Biochemist: We start from a 65-residue minibinder against small ribosomal subunit protein uS11 from Korarchaeum cryptofilum. How does it sit?

Starting design: SDDENSDIFQALLKLLDIFGGQPVTFEEFKRSFKEVYHKNIESMSDAELKNIYETFLDMQAARQQ

Target: MSTERKGKIGVAHIYSSFNDTIVHITDITGAETLARYSGGMFVDADRLEGSPYAALKAAMAAAKEAQRKGITHLIVKVRAPGGIKSRIPGPGATAAIRGLSRSQLTLIRVEDVTPIPHDGCRRPHGRRGRRV

The two are predicted to dock like this:
Amino acid sequence: MSTERKGKIGVAHIYSSFNDTIVHITDITGAETLARYSGGMFVDADRLEGSPYAALKAAMAAAKEAQRKGITHLIVKVRAPGGIKSRIPGPGATAAIRGLSRSQLTLIRVEDVTPIPHDGCRRPHGRRGRRV
Amino acid sequence: SDDENSDIFQALLKLLDIFGGQPVTFEEFKRSFKEVYHKNIESMSDAELKNIYETFLDMQAARQQ
């Protein structure tokens, strides 16, 4: 009866590449996985695993499972693979965010945490002192 | 546990009221969290407390826009 003041918070990690999208929801402490779904679980063809449709379905399934476990609020962290292009998430990232927002969960914040690659750090000083 | 998450979330809401948009270091957060949470915090690792602190900072940022 007096449970409307109770809420539970989870952290949703969206890993989005051109080949797949993974939606991974953890507990507030990070110690426990509450839901984990990939786009590949929702499509029959490997080339579609990174599609916006697959990402949307994975996010909706993850949100439903987290909600069933009592989660009411999410912090969303989007992580691209960081490859050749510095901050371009795969095509599924926006769709996954949309899938989470279509749930009954309140998205407190959406933040891009993609690491920024450095172009000068391949060769620290050492055995590579040759001029090649 | 499930009740632990809810209690942590309520503690964070109280800390948001106390600090508002004021900058808070991890050490200041830990002291204030211990006072507000009042449960066995010794079972929490520094990594878990850091995750909770990062969640607090995210909630704080969301209030400031």
């Amino acid at each position: 009866m007096s449970t409307e003041r109770k809420g539970k918070i989870g952290v949703a990690h969206i890993y989005s590449s051109f080949n797949d999208t993974i939606v991974h929801i953890t507990d507030i402490t990070g110690a426990e996985t509450l839901a984990r779904y990939s786009g590949g679980m929702f499509v029959d063809a490997d080339r579609l695993e990174g599609s916006p449709y697959a990402a949307l379905k994975a996010a909706m399934a993850a949100a439903k499972e987290a909600q069933r476990k009592g989660i009411t609020h999410l912090i969303v962290k989007v992580r691209a693979p960081g490859g050749i292009k510095s901050r371009i998430p795969g095509p599924g990232a926006t769709a996954a965010i949309r899938g989470l927002s279509r749930s009954q969960l309140t998205l407190i914040r959406v933040e891009d945490v993609t690491p920024i690659p450095h172009d000068g750090c391949r060769r620290p000083h050492g055995r590579r002192g040759r001029r090649v | 546990s499930d009740d632990e998450n809810s209690d942590i979330f309520q503690a964070l809401l109280k800390l948001l009221d106390i600090f508002g948009g004021q900058p808070v270091t991890f050490e200041e957060f830990k002291r204030s969290f211990k006072e507000v949470y009042h449960k066995n915090i010794e079972s929490m690792s520094d990594a878990e407390l850091k995750n909770i602190y990062e969640t607090f900072l995210d909630m704080q940022a969301a209030r400031q826009q």

Structural biologist: All the structures and outcomes here come from computation, and none has been checked at the bench. Binder helix 1 lies against target residues 7 to 9, I28 and H73, while helix 3 runs from target T29 to I75, K77 and R109. Each candidate is compared with the template, the best design so far.

Biochemist: What do F9->S and I52->F do?

Structural biologist: Binder F9 rests against target G7, K8, I9 and H73, and binder I52 against target T29. The pair is expected to hurt, leaving no reliable placement. Serine probably cannot replace the ring's broad packing, though extra bulk at 52 may contribute.

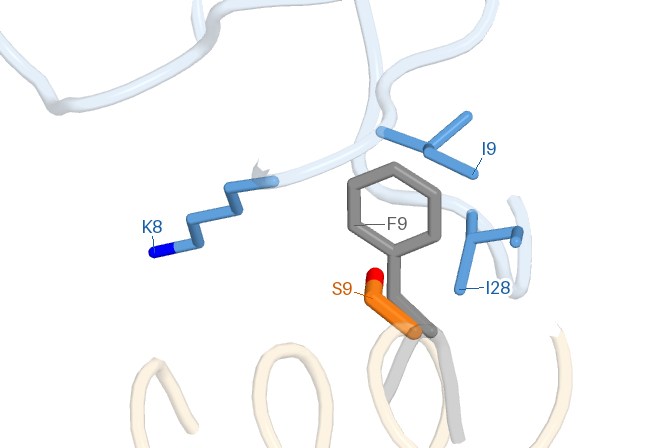
F9->S near target K8, I9 and I28, with the old binder overlaid on the new pose (old side chain gray, new orange, target blue). The close-ups each come from a single predicted structure, whose polar contacts are dashed; the text counts only contacts that most of the models share.

Biochemist: And N5->W with N51->Y?

Structural biologist: Both asparagines hydrogen-bond to the target backbone, N5 at I9 and N51 at T29. This is a poorer predicted binder, with an uncertain pose. Large rings may be unable to reproduce those short polar links.

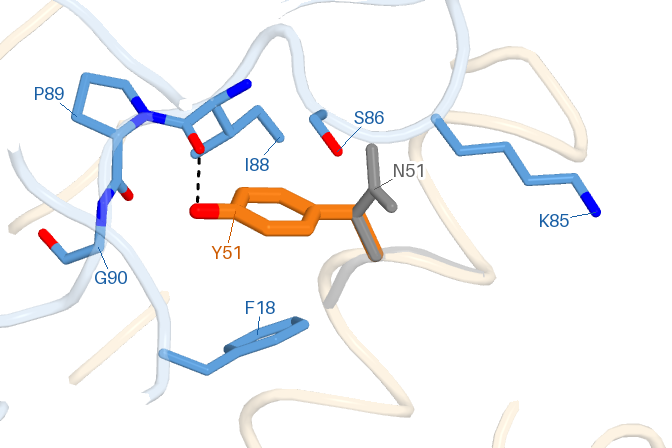
N51->Y near target F18, K85 and I88, with the old binder overlaid.

Biochemist: How about S1->G and L57->F?

Structural biologist: Neither the terminal S1 nor L57 in helix 3 touches the target steadily. The pair is predicted to be deleterious. The binder's position becomes unclear, and the contacts don't explain why.

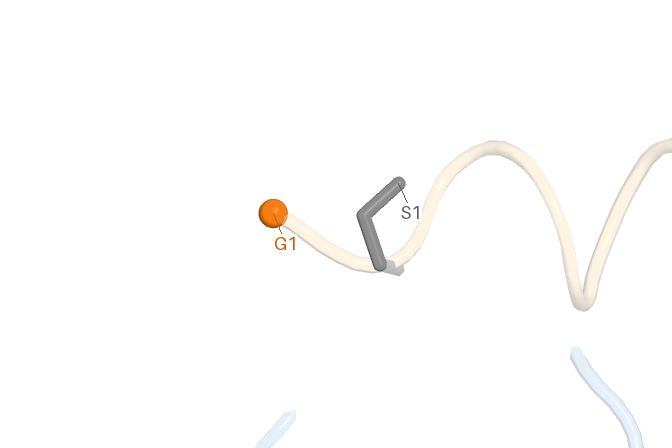
S1->G with the old binder overlaid and no target residue near enough to draw.

Biochemist: What about I8->M with F9->H?

Structural biologist: In helix 1, I8 leans on target I28, beside F9's patch. The substitutions are predicted to diminish binding, and no dependable pose emerges. Histidine keeps a ring but is more polar, which may suit the patch less; methionine could also be responsible.

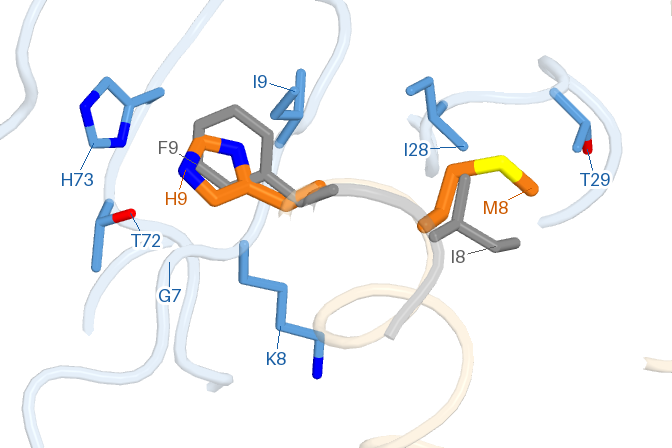
F9->H and I8->M near target K8, I9, I28 and H73.

Biochemist: And S6->T, I52->N and E54->F?

Structural biologist: S6 grazes target K6, G7 and K8, I52 meets target T29, and E54 brushes target K77. Together the changes are expected to hurt. With the placement unresolved, lost nonpolar packing at 52 is only one possible cause.

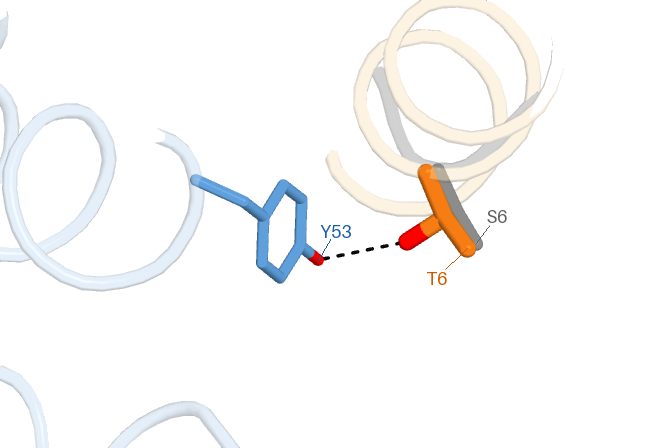
S6->T near target Y53, with the old binder overlaid.

Biochemist: What happens with N5->Y and D58->W?

Structural biologist: N5 has its backbone bond. D58, in helix 3, lies against target I75 and forms salt bridges with target K77 and R109. The candidate is a poorer predicted binder and has no settled pose. Tryptophan cannot pair with those positive charges, a plausible cost.

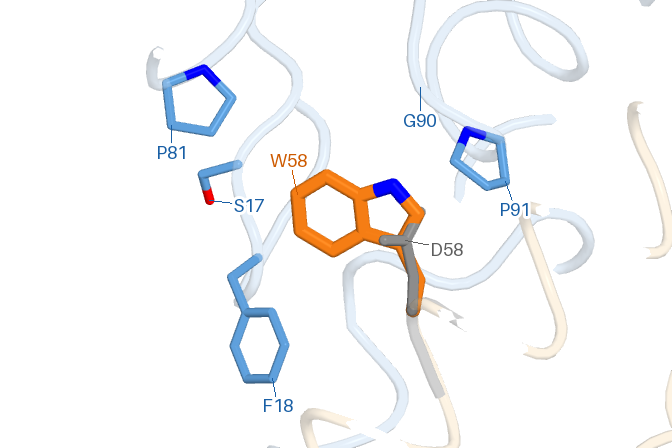
D58->W near target S17, F18 and P81, with the old binder overlaid.

Biochemist: And D3->Q alongside N5->W?

Structural biologist: D3, in the opening loop, forms a salt bridge with target K6, and N5 touches target K8 and I9. Binding is predicted to diminish. The docking is doubtful, perhaps because a charge pair and a backbone bond are given up together.

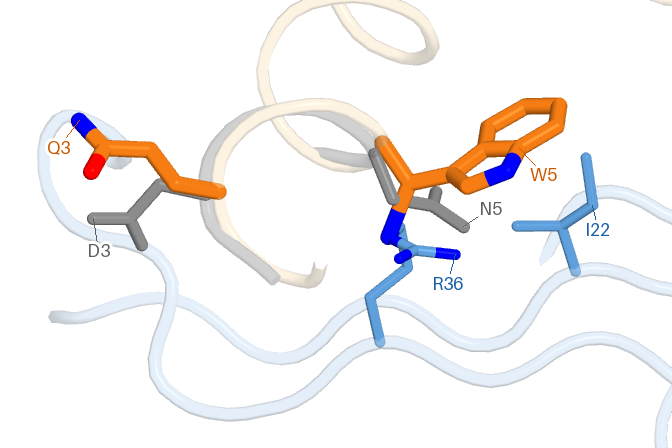
N5->W and D3->Q near target I22 and R36, with the old binder overlaid.

Biochemist: What of N5->Q with E48->L?

Structural biologist: N5 bonds to target I9, and E48 in helix 3 rests on target T29. This is predicted to be deleterious, with no clear arrangement. Glutamine may hold its amide too far out, or position 48 may prefer a polar tip.

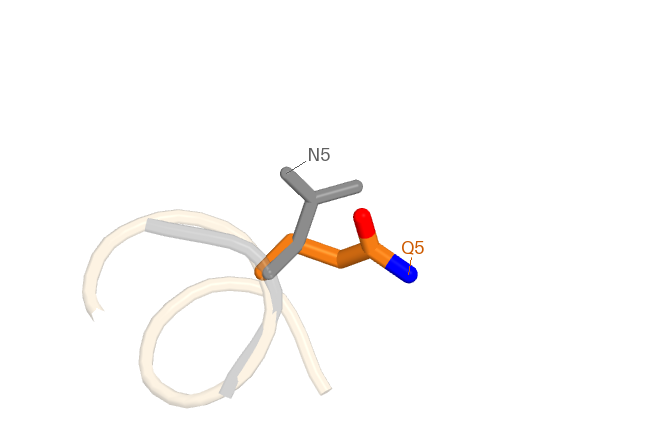
N5->Q with the old binder overlaid and no target residue within drawing range.

Biochemist: How do D3->Y, N5->F and D58->H fare?

Structural biologist: The original residues make polar links to target K6, I9, K77 and R109. Replacing them is expected to hurt. No trustworthy pose results, plausibly because rings are poor substitutes for acids facing basic side chains.

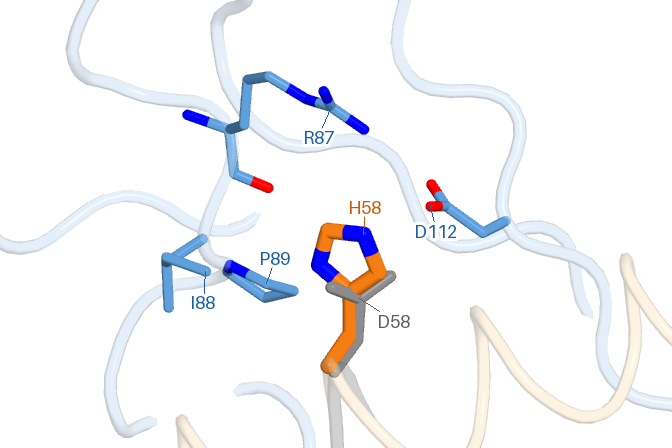
D58->H near target R87, I88 and D112, with the old binder overlaid.

Biochemist: And N51->L with M59->V?

Structural biologist: N51 bonds to the backbone of target T29, while M59 skims target I9 and I108. This makes a poorer predicted binder, without a definite placement. Leucine is close to asparagine in size, but its side chain cannot hydrogen-bond, which may matter here.

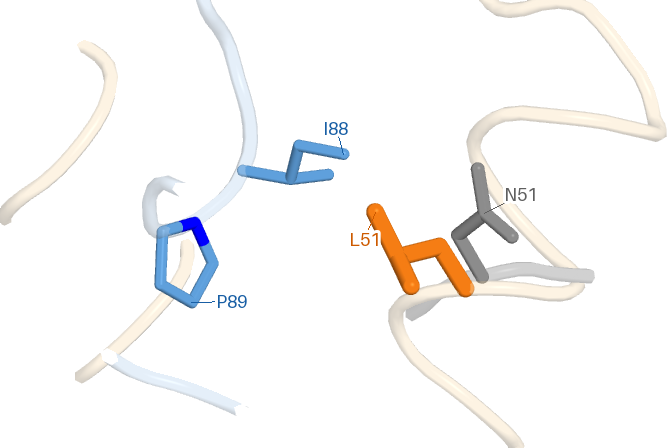
N51->L near target I88 and P89, with the old binder overlaid.

Biochemist: What about E48->L and A61->E?

Structural biologist: E48 contacts target T29, and A61 sits against target R109. The pair is predicted to diminish binding. Glutamate might in principle pair with that arginine, but the pose is unreliable and the two effects cannot be separated.

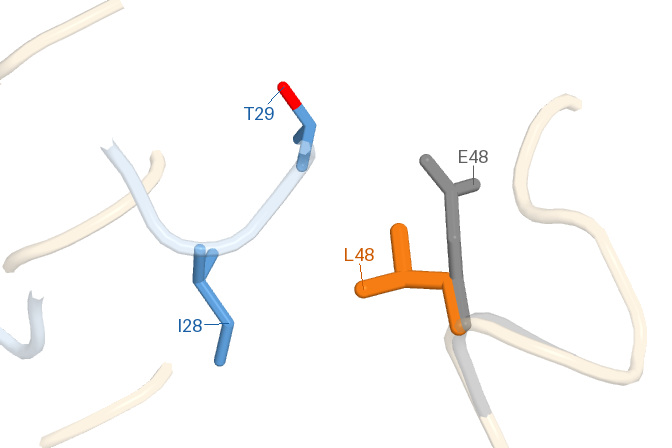
E48->L near target I28 and T29, with the old binder overlaid.

Biochemist: And S6->A with M44->F?

Structural biologist: S6 only grazes target residues 6 to 8, and M44, in the loop before helix 3, has no steady contact. The pair is predicted to boost binding greatly and becomes the template. A6 now nestles against target K6, and F44 reaches target T29. Added nonpolar packing probably helps, though neither substitution can take sole credit.

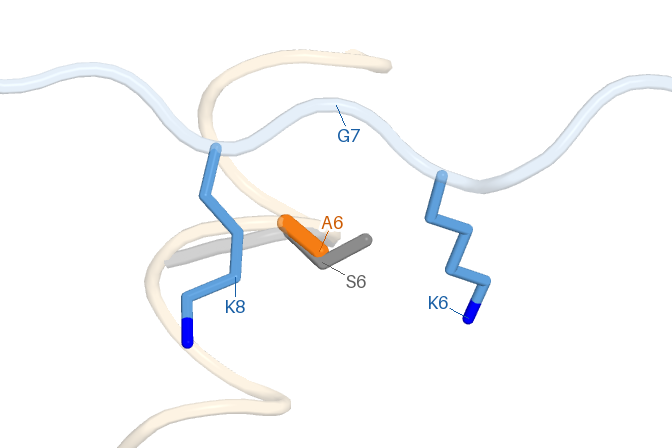
S6->A beside target K6, G7 and K8.

Biochemist: What do S43->V and T55->V do?

Structural biologist: Loop residue S43 has no lasting contact, and T55 in helix 3 touches target I28. The changes are expected to help, and both carry forward. V43 makes no steady contact either, while V55 keeps target I28 and adds I75. Swapping a hydroxyl for a methyl likely suits those hydrophobic neighbours.

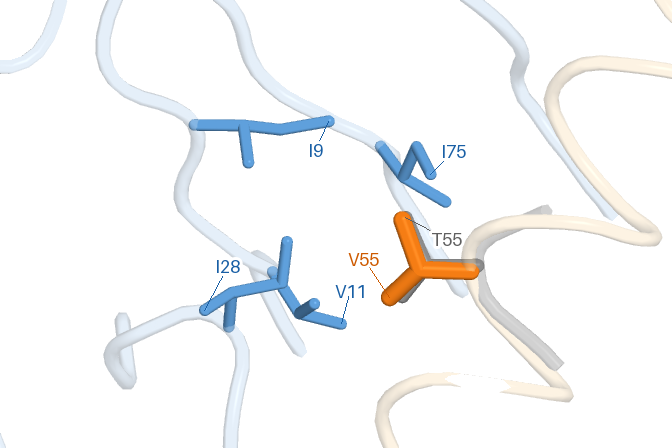
T55->V among target I9, V11, I28 and I75.

Biochemist: And D7->E, F26->Y and E48->Q?

Structural biologist: Only E48 has a steady partner, target T29. The set is predicted to be neutral, so the template stays. Q48 adds target A31, binder A6 meets target K8, and binder L13 meets target R5. Binder R63 also nears R5, and repulsion might offset the gains.

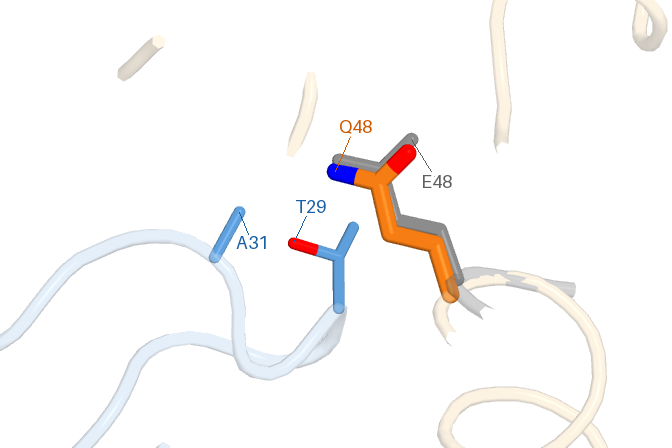
E48->Q beside target T29 and A31.

Biochemist: How about L12->I, E48->N and I52->Y?

Structural biologist: L12 brushes target I28, and the other two rest on target T29. This is a far poorer predicted binder, lacking a credible pose. Tyrosine may crowd that target loop, or asparagine may fall short of it.

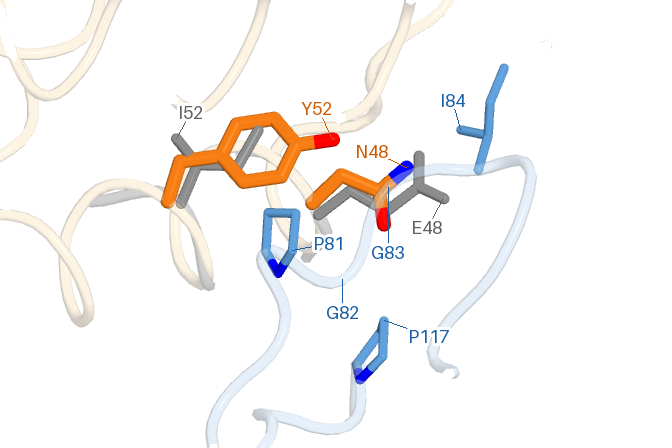
I52->Y and E48->N near target P81, I84 and P117, with the old binder overlaid.

Biochemist: And V24->W, D58->E and A62->F?

Structural biologist: Loop residue V24 has no regular partner, D58 bridges target K77 and R109, and A62 touches target I108. The trio is predicted to be strongly deleterious, and its placement is uncertain. The charge at 58 survives, so its longer reach or the added bulk elsewhere may be the trouble.

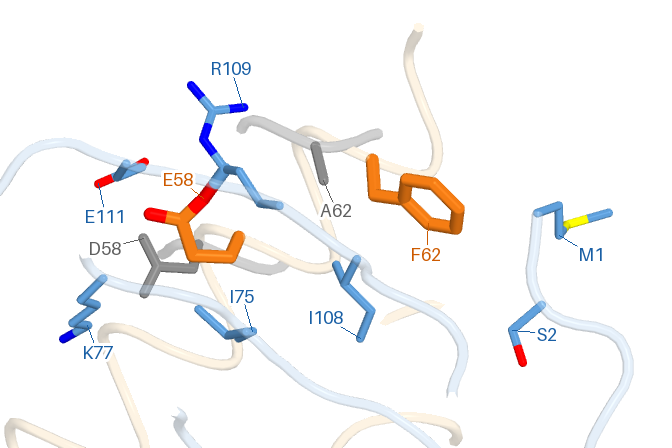
D58->E and A62->F near target K77, I108, R109 and E111.

Biochemist: What about E4->Q with A6->D?

Structural biologist: E4 makes no steady contact, and in this template A6 lightly touches target G7 and K8. The pair is expected to hurt badly, with no firm pose. Despite the target's nearby lysines, this spot may accommodate a methyl more easily than a carboxylate.

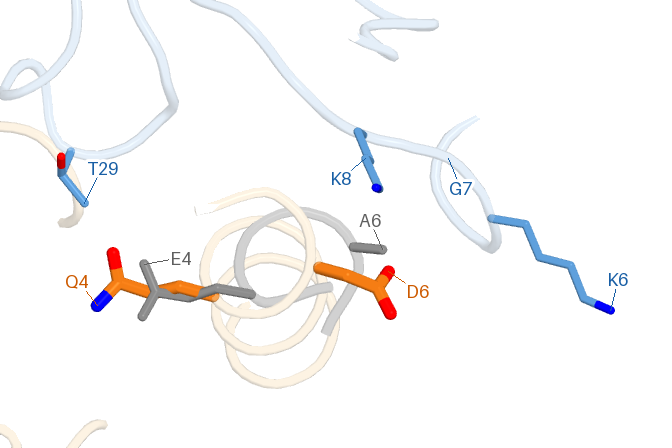
A6->D and E4->Q near target K6, G7, K8 and T29.

Biochemist: And H38->G, E48->Q and L57->R?

Structural biologist: Loop residue H38 and helix residue L57 lack steady contacts, while E48 rests on target T29. The set is predicted to be slightly beneficial and becomes the template. Only Q48 engages the target, at T29 and A31. It also appears in the neutral candidate, so those contacts alone don't explain the gain.

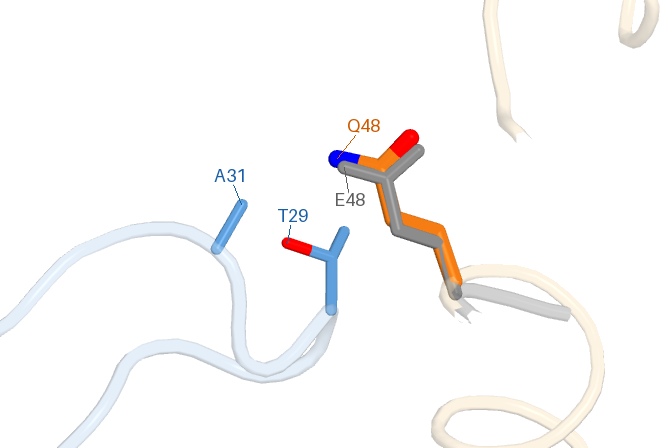
E48->Q with target T29 and A31.

Biochemist: What do D58->K and A61->Q do?

Structural biologist: D58 pairs with target K77 and R109 but lies near the target's acidic E111, and A61 touches R109. Binding is predicted to diminish sharply, and the pose is unresolved. Lysine probably meets more repulsion from the two basic residues than attraction from E111, though Q61 may contribute.

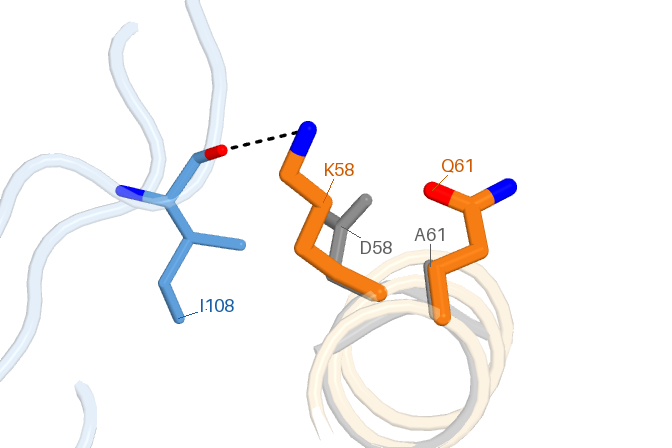
D58->K and A61->Q near target I108, with the old binder overlaid.

Biochemist: Which design comes out best?

Structural biologist: The one carrying S6->A, H38->G, S43->V, M44->F, E48->Q, T55->V and L57->R, a far better predicted binder than the start, with a confidently modelled interface.

Its sequence: SDDENADIFQALLKLLDIFGGQPVTFEEFKRSFKEVYGKNIEVFSDAQLKNIYEVFRDMQAARQQ

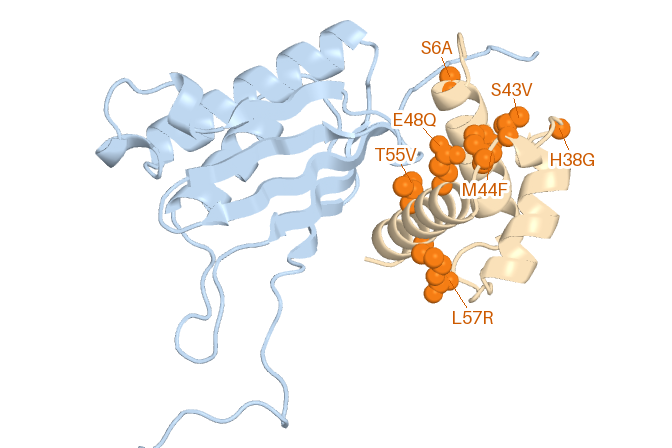
The final complex, with the target pale blue, the binder pale orange and the changed side chains as orange spheres.

Biochemist: So what does this target want from a binder?

Structural biologist: The predictions favor close packing around target I28 and T29, from hydrophobic binder residues I8, F44, I52 and V55, with Q48 reaching target A31. They favor phenylalanine at binder position 9 against target residues 7 to 9 and H73, and small alanines at binder positions 6, 61 and 62. The binder's polar anchors are N5 and N51, bonded to the target backbone, and D58, facing target K77 and R109.

They argue against replacing those anchors, making position 9 polar, putting threonine or aspartate at 6, or putting aromatic or polar residues at 52. Because every candidate combines substitutions, each single-position preference remains an inference.